Designing a minibinder against a ribosomal subunit interface protein

The target is a ribosomal subunit interface protein, or possibly one domain of it, from an unclassified Candidatus Micrarchaeota archaeon.

Target sequence: MEIGYMVLRRIKRKARALRGKVFSKLGYVPANVTVSGLKAGEQVFQESVLEECRSSLRKIRKRVRASELKVHVKSSQRGKGRRFEIKGTVILVHGMLHASASDRDLYLALTRVLYELEHAAMHSRK

The starting binder has 65 residues: MEKRRARSDEERFRRRERFLEQMFKSFAKHVKSSSGASSKELRQMAKQLQESWEEFRESRKKEKR

Here is the predicted structure of the unmutated complex.
């Protein structure tokens, strides 16, 4: 019992110290990126899309206070190919930004959406 | 004059290559995972990966024009 109490105290102290260091070191609200709508066979895209979105949100946060970036991917079959429609939303302190694009190439559709959101964020501040 | 465009194009291709590399790594993880996707899901992922690679190759050819 005495040993268990000392171990629990050490764990609680380390958890508090770690939390304090993380907030003071970054001075940021944690990045919040949500990617939704990818089908089971499209899960190979998930981590790549997340990394691009995180990079974009970091750029946006250098200019404006943004709390979240949400990206929704919708795929549809058009003839023999697939088409991706991507909708992005940035949550700001004083509003929201929206952009959308579609392409047969998911990467191109994604980067167009992220580029538009980045540019819109710069103008919304004012 | 043309040198700045070549450097910018290389950076763009590098970002896209990293996107594809991450897809390859993700696919490898799904293949090795014991909790993993069904064989049908793995075929679909491989198809998406192959199509993404072909779109990347076509994109590079168009920029060389």
């Amino acid at each position: 019992m005495e040993i268990g109490y000392m171990v629990l105290r050490r764990i609680k102290r380390k958890a508090r110290a770690l939390r304090g260091k993380v907030f003071s070191k970054l001075g940021y609200v944690p990045a919040n990126v949500t990617v939704s709508g990818l089908k089971a066979g499209e899960q190979v895209f998930q981590e790549s899309v997340l990394e691009e979105c995180r990079s974009s949100l970091r750029k946006i946060r250098k200019r404006v206070r943004a709390s979240e970036l949400k990206v929704h991917v919708k795929s549809s079959q058009r003839g023999k190919g697939r088409r991706f429609e991507i909708k992005g939303t940035v949550i700001l302190v004083h509003g929201m930004l929206h952009a959308s694009a579609s392409d047969r190439d998911l990467y191109l559709a994604l980067t167009r959406v992220l580029y538009e959101l980045e540019h819109a964020a710069m103008h919304s501040r004012k | 004059m043309e040198k700045r465009r070549a450097r910018s194009d290389e950076e763009r291709f590098r970002r896209r290559e990293r996107f594809l590399e991450q897809m390859f790594k993700s696919f490898a993880k799904h293949v090795k995972s014991s909790s993993g996707a069904s064989s049908k899901e793995l075929r679909q992922m491989a198809k998406q990966l192959q199509e993404s690679w072909e779109e990347f190759r076509e994109s590079r050819k168009k920029e060389k024009r």

The site centres on a target helix bearing Val44, Phe45, Ser48 and several glutamates, beside a stretch that includes Asp105 and Tyr107. Two binder helices lie against it. All structures and binding effects here are computed, not measured. Each variant alters the binder and is compared with the incumbent, the best design so far.

Should Gln22Leu/Met23Ser/Ser26Gly go into affinity maturation? In the first binder helix, Gln22 touches target Glu47 and Ser48, Met23 touches target Val44 and Phe45, and Ser26 meets that same valine.

Prediction: No; it seems to undermine binding. Leu22 reaches target Glu51 and Ser23 hydrogen-bonds to target Ser48, but both Ser23 and Gly26 give up contact with target Val44. Glycine may also loosen the helix.

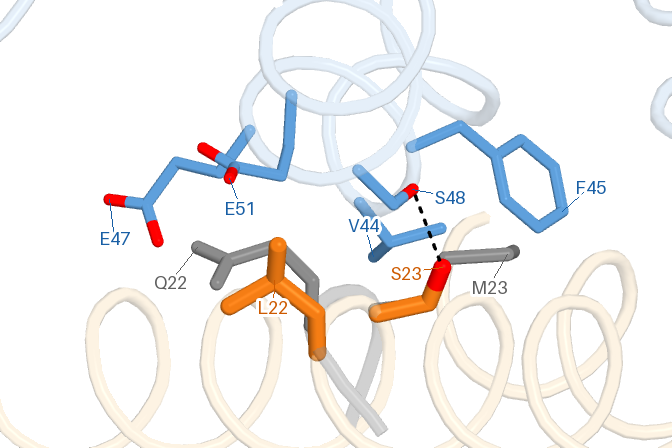
Met23Ser and Gln22Leu near target Val44, Phe45 and Ser48, with old side chains gray, new ones orange and target residues blue. Here and below, any dashes link polar atoms that lie close in one sampled model; a bond that most other predictions lack is treated as absent in the text.

Does Gln48Arg/Ser52Gln leave binding unchanged? In the second binder helix, Gln48 rests against target Phe45, which Ser52 only grazes.

Prediction: No, binding goes up. The binder repositions, with Arg48 touching target Glu42, Phe45 and, despite their like charge, Arg82. Gln52 covers the same phenylalanine and hydrogen-bonds to the target backbone at Arg104 and Leu106. The longer side chains probably bridge a gap, and this variant becomes the incumbent.

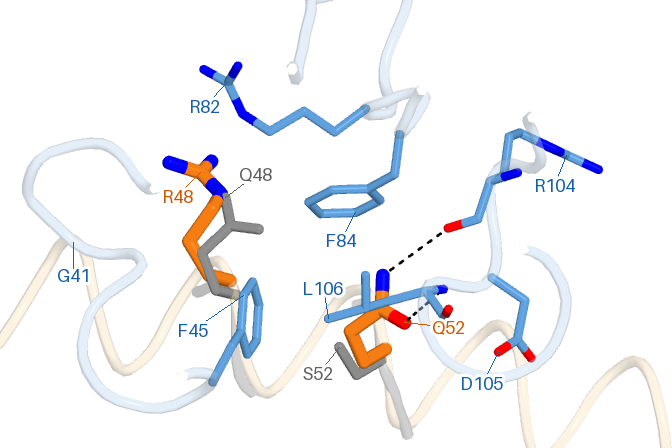
Gln48Arg and Ser52Gln near target Phe45, Arg82, Arg104 and Leu106.

How would you characterise Arg16Gln/Gln22Arg/Lys29Arg? Binder Arg16 forms a salt bridge with target Asp105 and touches Tyr107 and Leu108. Gln22 lies along target Glu47, Ser48 and Glu51, while Lys29 has no lasting partner.

Prediction: Improved binding. Gln16 hydrogen-bonds to target Asp105, Arg22 lies against target Ser48 and Glu51, and Arg29 pairs with target Glu47. Arginines plausibly suit this acidic helix, though no substitution is tested alone. All three carry forward.

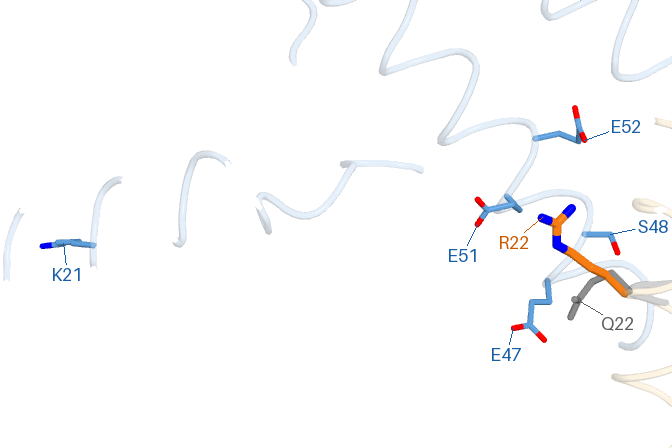
Gln22Arg beside target Glu47, Ser48 and Glu51.

Is Gln44Glu/Ser59Arg worth taking forward? Binder Gln44 brushes target Ala40 and Gly41, and binder Ser59 makes no consistent contact.

Prediction: No; it seems to undermine binding severely. Arg59 gains a hydrogen bond to target Tyr107, but Glu44 finds no partner and binder Glu55 loses contact with target Asp105. The added acid may be unwelcome near the target's glutamates, or the arginine may disturb the fit.

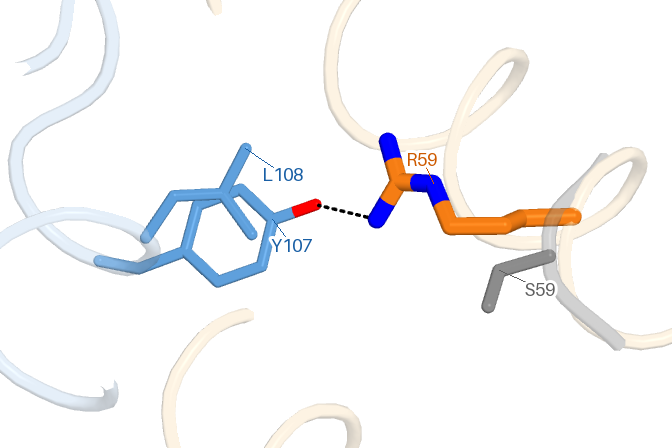
Ser59Arg beside target Tyr107 and Leu108.

Does binding stay the same with Phe19Leu/Arg22Lys/Met45Phe? Binder Phe19 nestles among target Ser48, Val49, Glu52, Leu106, Tyr107 and Leu110. Arg22 touches target Ser48 and Glu51, and Met45 covers target Gly41 and Val44.

Prediction: No, binding falls sharply, and the model cannot place the binder reliably. Leucine may underfill the largely hydrophobic space around the original ring, though the other substitutions could contribute.

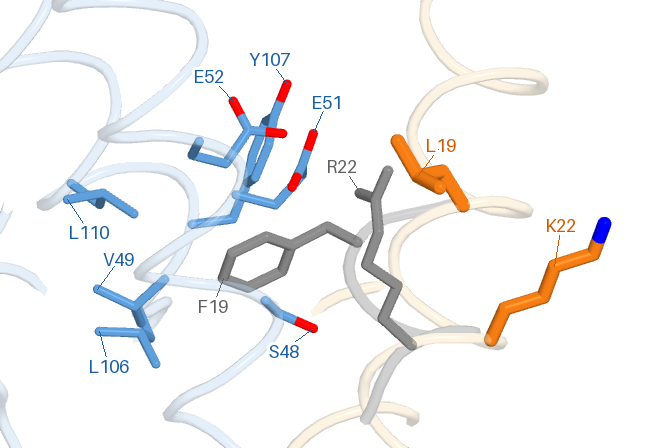
Phe19Leu and Arg22Lys, overlaid on the incumbent's pose, near target Ser48, Val49, Glu51 and Tyr107.

What is the binding outcome of Arg12Lys/Arg22His/Gln52Met? Binder Arg12 skims target Tyr107 and Leu108, Arg22 meets target Ser48 and Glu51, and Gln52 bonds to the target backbone at Arg104 and Leu106.

Prediction: Greatly impaired binding, with no dependable docking arrangement. Methionine is roughly as long as glutamine but lacks its amide, so losing those hydrogen bonds is one likely cause.

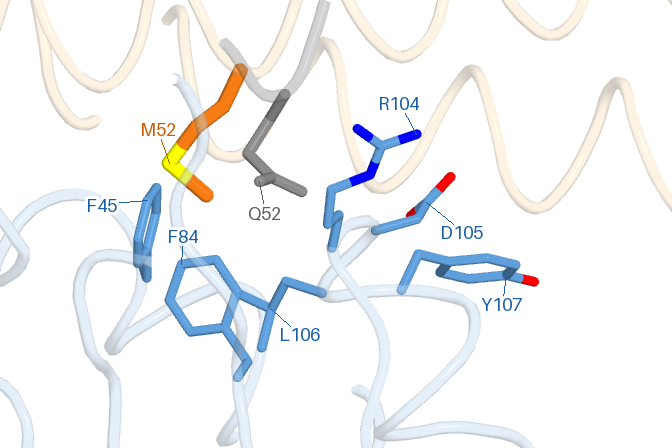
Gln52Met, overlaid on the incumbent's pose, near target Phe45, Arg104 and Leu106.

Should His30Leu/Ser59Arg advance? Binder His30 lightly touches target Val44, while Ser59 has no regular partner.

Prediction: No; it seems to weaken binding greatly. Leu30 settles against target Val44, and Arg59 reaches target Tyr107 and Leu108. However, the binder moves, separating its Gln16 from target Asp105 and its Phe19 from target Leu106. New peripheral contacts apparently cost more central ones.

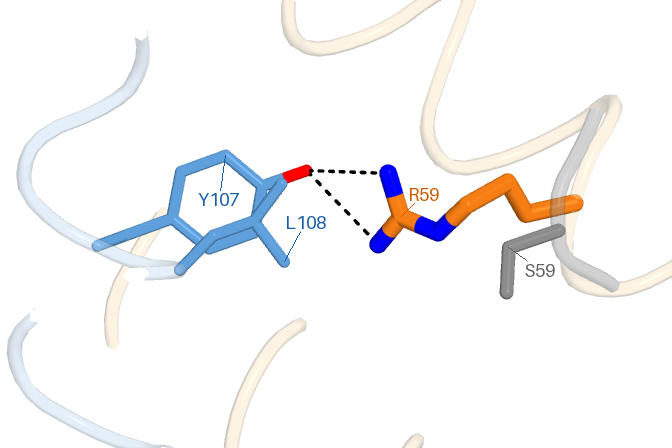
Ser59Arg near target Tyr107 and Leu108.

Does Phe19Arg/Arg22Asn/Arg48Met leave binding unchanged? Binder Phe19 sits among target Val49, Leu106, Tyr107 and their neighbours. Arg22 touches target Ser48 and Glu51, and Arg48 spans target Glu42, Phe45 and Arg82.

Prediction: No, binding drops steeply, and no trustworthy complex emerges. Putting a charge into the hydrophobic surroundings of binder position 19 is probably costly, but two contacting arginines disappear as well.

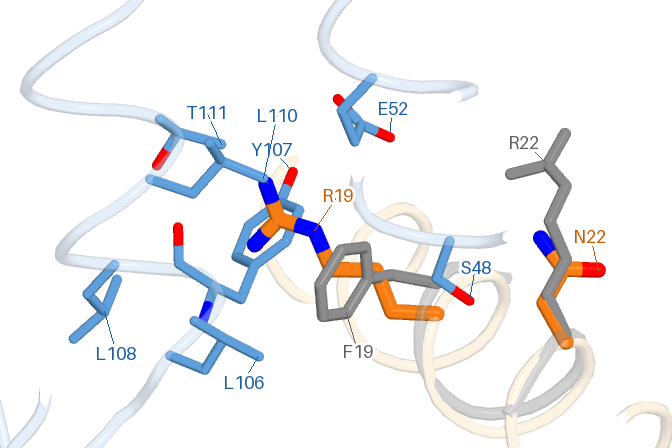
Phe19Arg and Arg22Asn, overlaid on the incumbent's pose, near target Ser48, Glu52, Leu106 and Tyr107.

How would you characterise Glu55Gln/Ser59Arg? Binder Glu55 lies against target Arg104 and Asp105, forming a salt bridge with the arginine. Ser59 remains unengaged.

Prediction: Severely impaired binding. The binder shifts, neutral Gln55 merely grazes target Asp105, and Arg59 touches target Leu108. The lost salt bridge may matter, but Ser59Arg has now accompanied large predicted losses with three different partners, making it a suspect too.

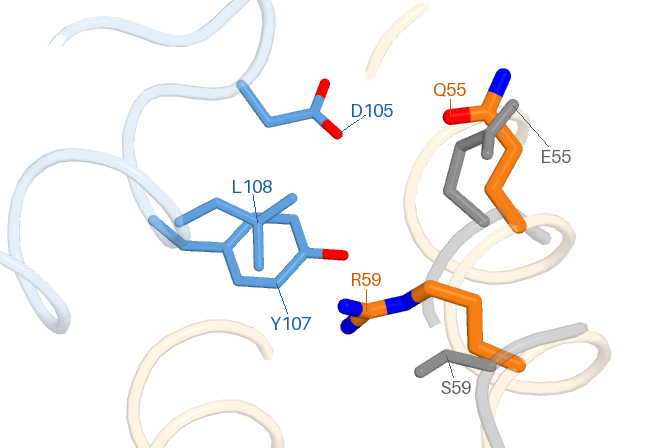
Glu55Gln and Ser59Arg near target Asp105, Tyr107 and Leu108.

Does Arg48Phe/Glu55Asn belong in affinity maturation? Binder Arg48 touches target Glu42, Phe45 and Arg82, and Glu55 pairs with target Arg104.

Prediction: No; it seems to undermine binding badly. Phe48 meets target Phe45, Arg82 and Phe84, but short, neutral Asn55 makes only faint contact. The binder moves, and its Phe19 loses target Leu110 and a backbone hydrogen bond to Ser48. The aromatic cluster apparently cannot compensate.

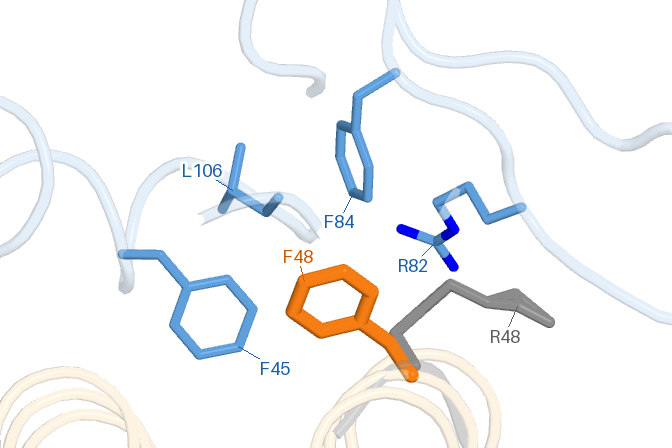
Arg48Phe among target Phe45, Arg82 and Phe84.

Is binding unaffected by Gln16Met/Phe27Tyr/Glu55Met? Binder Gln16 hydrogen-bonds to target Asp105, Phe27 rests on target Val44, and Glu55 forms its salt bridge with target Arg104.

Prediction: No, binding goes down. Both methionines remain against the target but lose the polar bonds, while Tyr27 only skims target Val44 in the altered arrangement. Nonpolar contact seems a poor replacement beside the charged target loop.

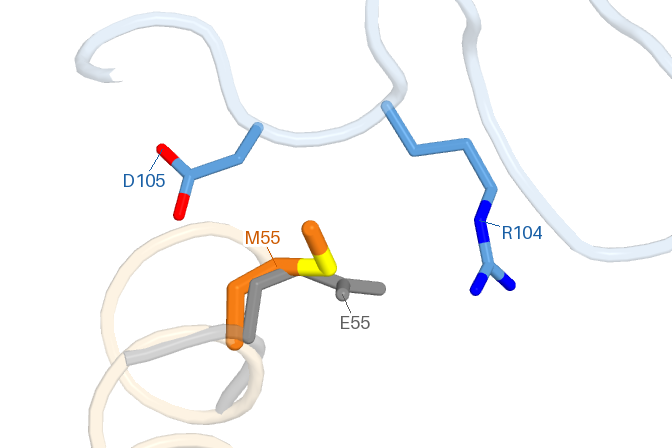
Glu55Met beside target Arg104 and Asp105.

What is the binding outcome of Glu41Pro/Glu51Gln? In the second binder helix, Glu41 brushes target Gly41 and Glu51 brushes target Arg82.

Prediction: Greatly impaired binding, with the binder's placement left uncertain. Such slight contacts do not explain the result. Proline might distort the helix, or the lost charge near target Arg82 might matter.

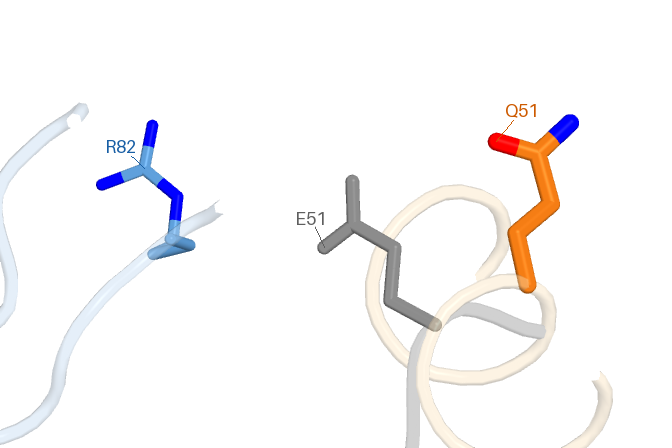
Glu51Gln, overlaid on the incumbent's pose, near target Arg82.

Should Arg29Ser/Gln44Asn/Gln52Val go forward? Binder Arg29 pairs with target Glu47, Gln44 skims target Ala40 and Gly41, and Gln52 bonds to the target backbone at Arg104 and Leu106.

Prediction: No; it seems to damage binding severely, and the model finds no convincing fit. Short, branched valine cannot supply glutamine's hydrogen bonds and is less suited to a helix, although the other changes may share the blame.

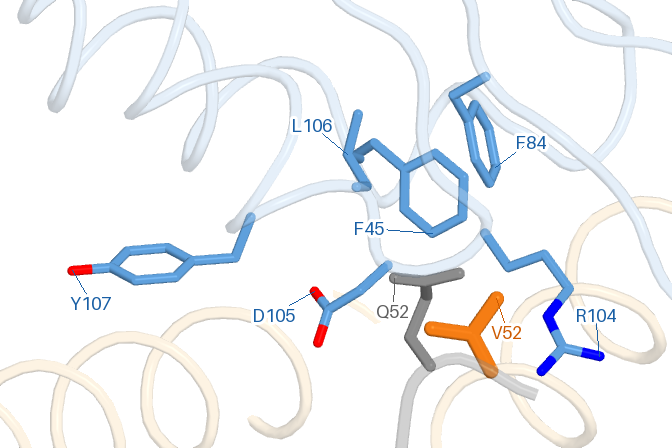
Gln52Val, overlaid on the incumbent's pose, near target Phe45, Arg104 and Leu106.

Does Ser26Asp/Glu51Leu/Glu55Gly leave binding unchanged? Binder Ser26 touches target Val44, Glu51 grazes target Arg82, and Glu55 pairs with target Arg104.

Prediction: No, binding falls a long way. The binder shifts, Gly55 loses contact, and Leu51 only brushes target Gly81. Asp26 sits near target Glu47, which loses its salt bridge with binder Arg29. Charge repulsion and a more flexible helix could both contribute.

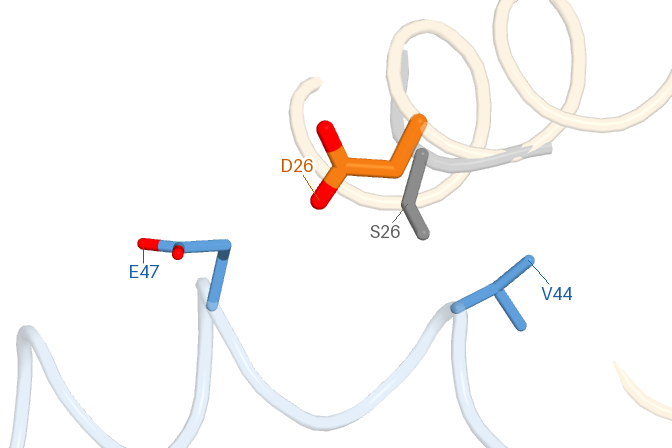
Ser26Asp near target Val44 and Glu47.

How would you characterise Gln16His/Arg29Gln/His30Tyr? Binder Gln16 bonds to target Asp105 and touches Tyr107. Arg29 pairs with target Glu47, and His30 skims target Val44.

Prediction: Essentially unchanged binding, so the incumbent stays. Despite some repositioning, His16 keeps both contacts and adds target Leu108. Gln29 loses the salt bridge, and Tyr30 just reaches target Gln43. Histidine seems a workable hydrogen-bonding alternative, and the bridge may be dispensable, unless the effects cancel.

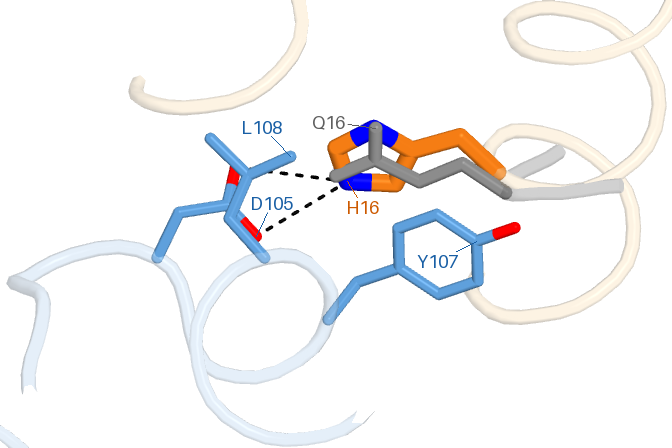
Gln16His beside target Asp105, Tyr107 and Leu108.

Should Lys3His/Arg12Ser/Met23Ala go into affinity maturation? Binder Lys3 is in a loop with no lasting target contact, Arg12 grazes target Tyr107 and Leu108, and Met23 touches target Phe45 and Ser48.

Prediction: Yes; it seems to boost binding and becomes the incumbent. His3 stays unengaged and Ser12 skims target Tyr107. Ala23 retains target Phe45 and a backbone hydrogen bond to Ser48. Binder Leu49 also reaches that phenylalanine, and binder Arg15 regains a salt bridge with target Glu52. Alanine may ease the fit while favouring a helix more than the serine tried earlier, but its effect is not isolated.

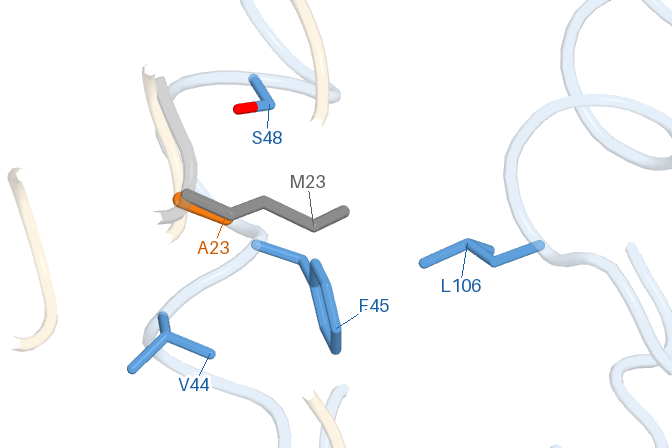
Met23Ala near target Val44, Phe45 and Ser48.

Does binding stay the same with Ser26Arg/Glu55Gln? Binder Ser26 rests against target Val44, and Glu55 forms a salt bridge with target Arg104.

Prediction: No, binding goes down. Arg26 keeps its valine contact and gains a salt bridge with target Glu47, while Gln55 stays against the target loop without its charge. The new ion pair apparently does not replace the old, consistent with the losses whenever binder Glu55 changes.

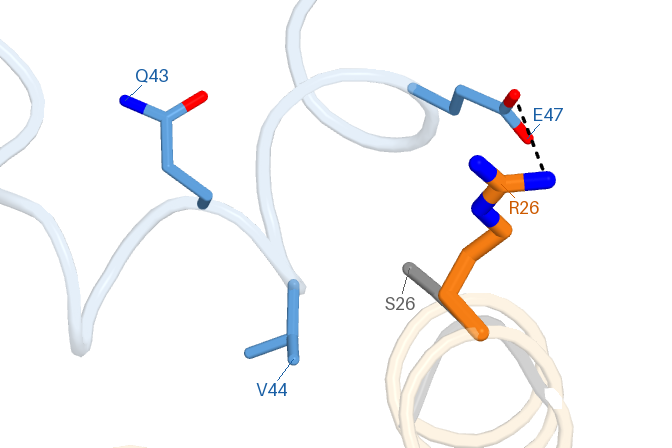
Ser26Arg beside target Val44 and Glu47.

What is the binding outcome of Gln16Asn/Gln52Phe/Phe56Met? Binder Gln16 bonds to target Asp105, which Phe56 lightly touches. Gln52 lies against target Phe45 and bonds to the backbone of target Arg104 and Leu106.

Prediction: Severely impaired binding, without a credible docked structure. Phenylalanine, like methionine and valine before it, cannot make the side-chain hydrogen bonds of Gln52. Asn16 may also be too short for its partner.

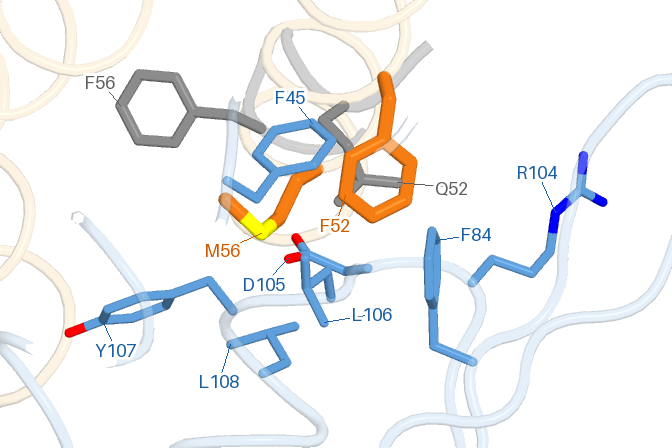
Gln52Phe and Phe56Met, overlaid on the incumbent's pose, near target Phe45, Arg104, Asp105 and Leu106.

Is Arg48Lys/Leu49Ile worth taking forward? Binder Arg48 touches target Gly41, Glu42, Phe45 and Arg82, while Leu49 covers target Val44 and Phe45.

Prediction: No; it seems to undermine binding. Lys48 remains near the positive charge of target Arg82 but no longer lies against it or Glu42. Ile49 keeps both partners, though binder Phe27 loses target Val44. Arginine's broad, flat tip may fit better than lysine's, or branched isoleucine may disturb the helix.

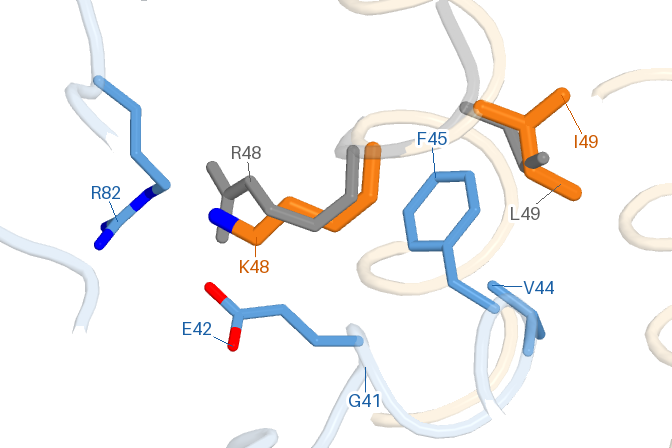
Arg48Lys and Leu49Ile near target Glu42, Val44, Phe45 and Arg82.

The best design carries Lys3His/Arg12Ser/Arg16Gln/Gln22Arg/Met23Ala/Lys29Arg/Gln48Arg/Ser52Gln. It is predicted to bind far better than the start, with a confidently modelled interface.

Final sequence: MEHRRARSDEESFRRQERFLERAFKSFARHVKSSSGASSKELRQMAKRLQEQWEEFRESRKKEKR

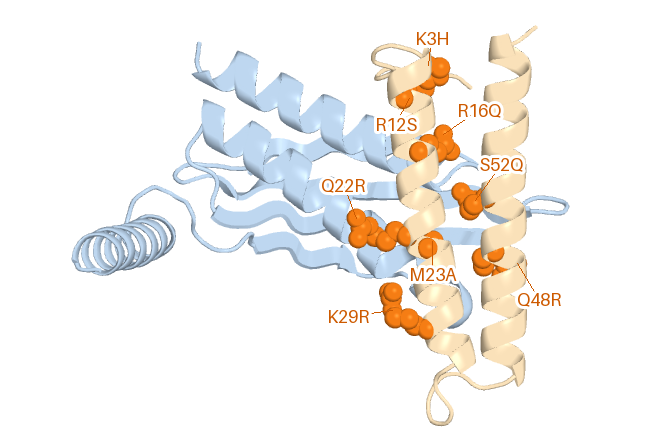
The final complex, with the target pale blue, the binder pale orange and side chains that differ from the start as orange spheres.

The predictions favour a hydrophobic centre with well-placed polar partners around it, although every variant changes several residues, so individual preferences are inferences. Binder Phe19 supplies a ring against target Val49, Leu106 and Tyr107. Binder Phe27, Met45 and Leu49 cover target Val44, while Leu49 and a small Ala23 meet target Phe45.

Along the target loop, the predictions favour binder Gln52 for backbone hydrogen bonds, Glu55 for pairing with target Arg104, and glutamine or histidine at binder position 16 for target Asp105. Arginine is favoured at binder position 22, beside the acidic helix, and at 48, across target Phase45's neighbours Glu42 and Arg82. Binder Arg15 adds a salt bridge with target Glu52.

The predictions argue against replacing binder Phe19, making position 52 hydrophobic, removing the charge at 55 or putting arginine at 59. Variants with glycine or proline in the helices, or with Ser26 replaced, also fare worse. Extra contacts at the edge seem of little value when they come at the expense of these central ones.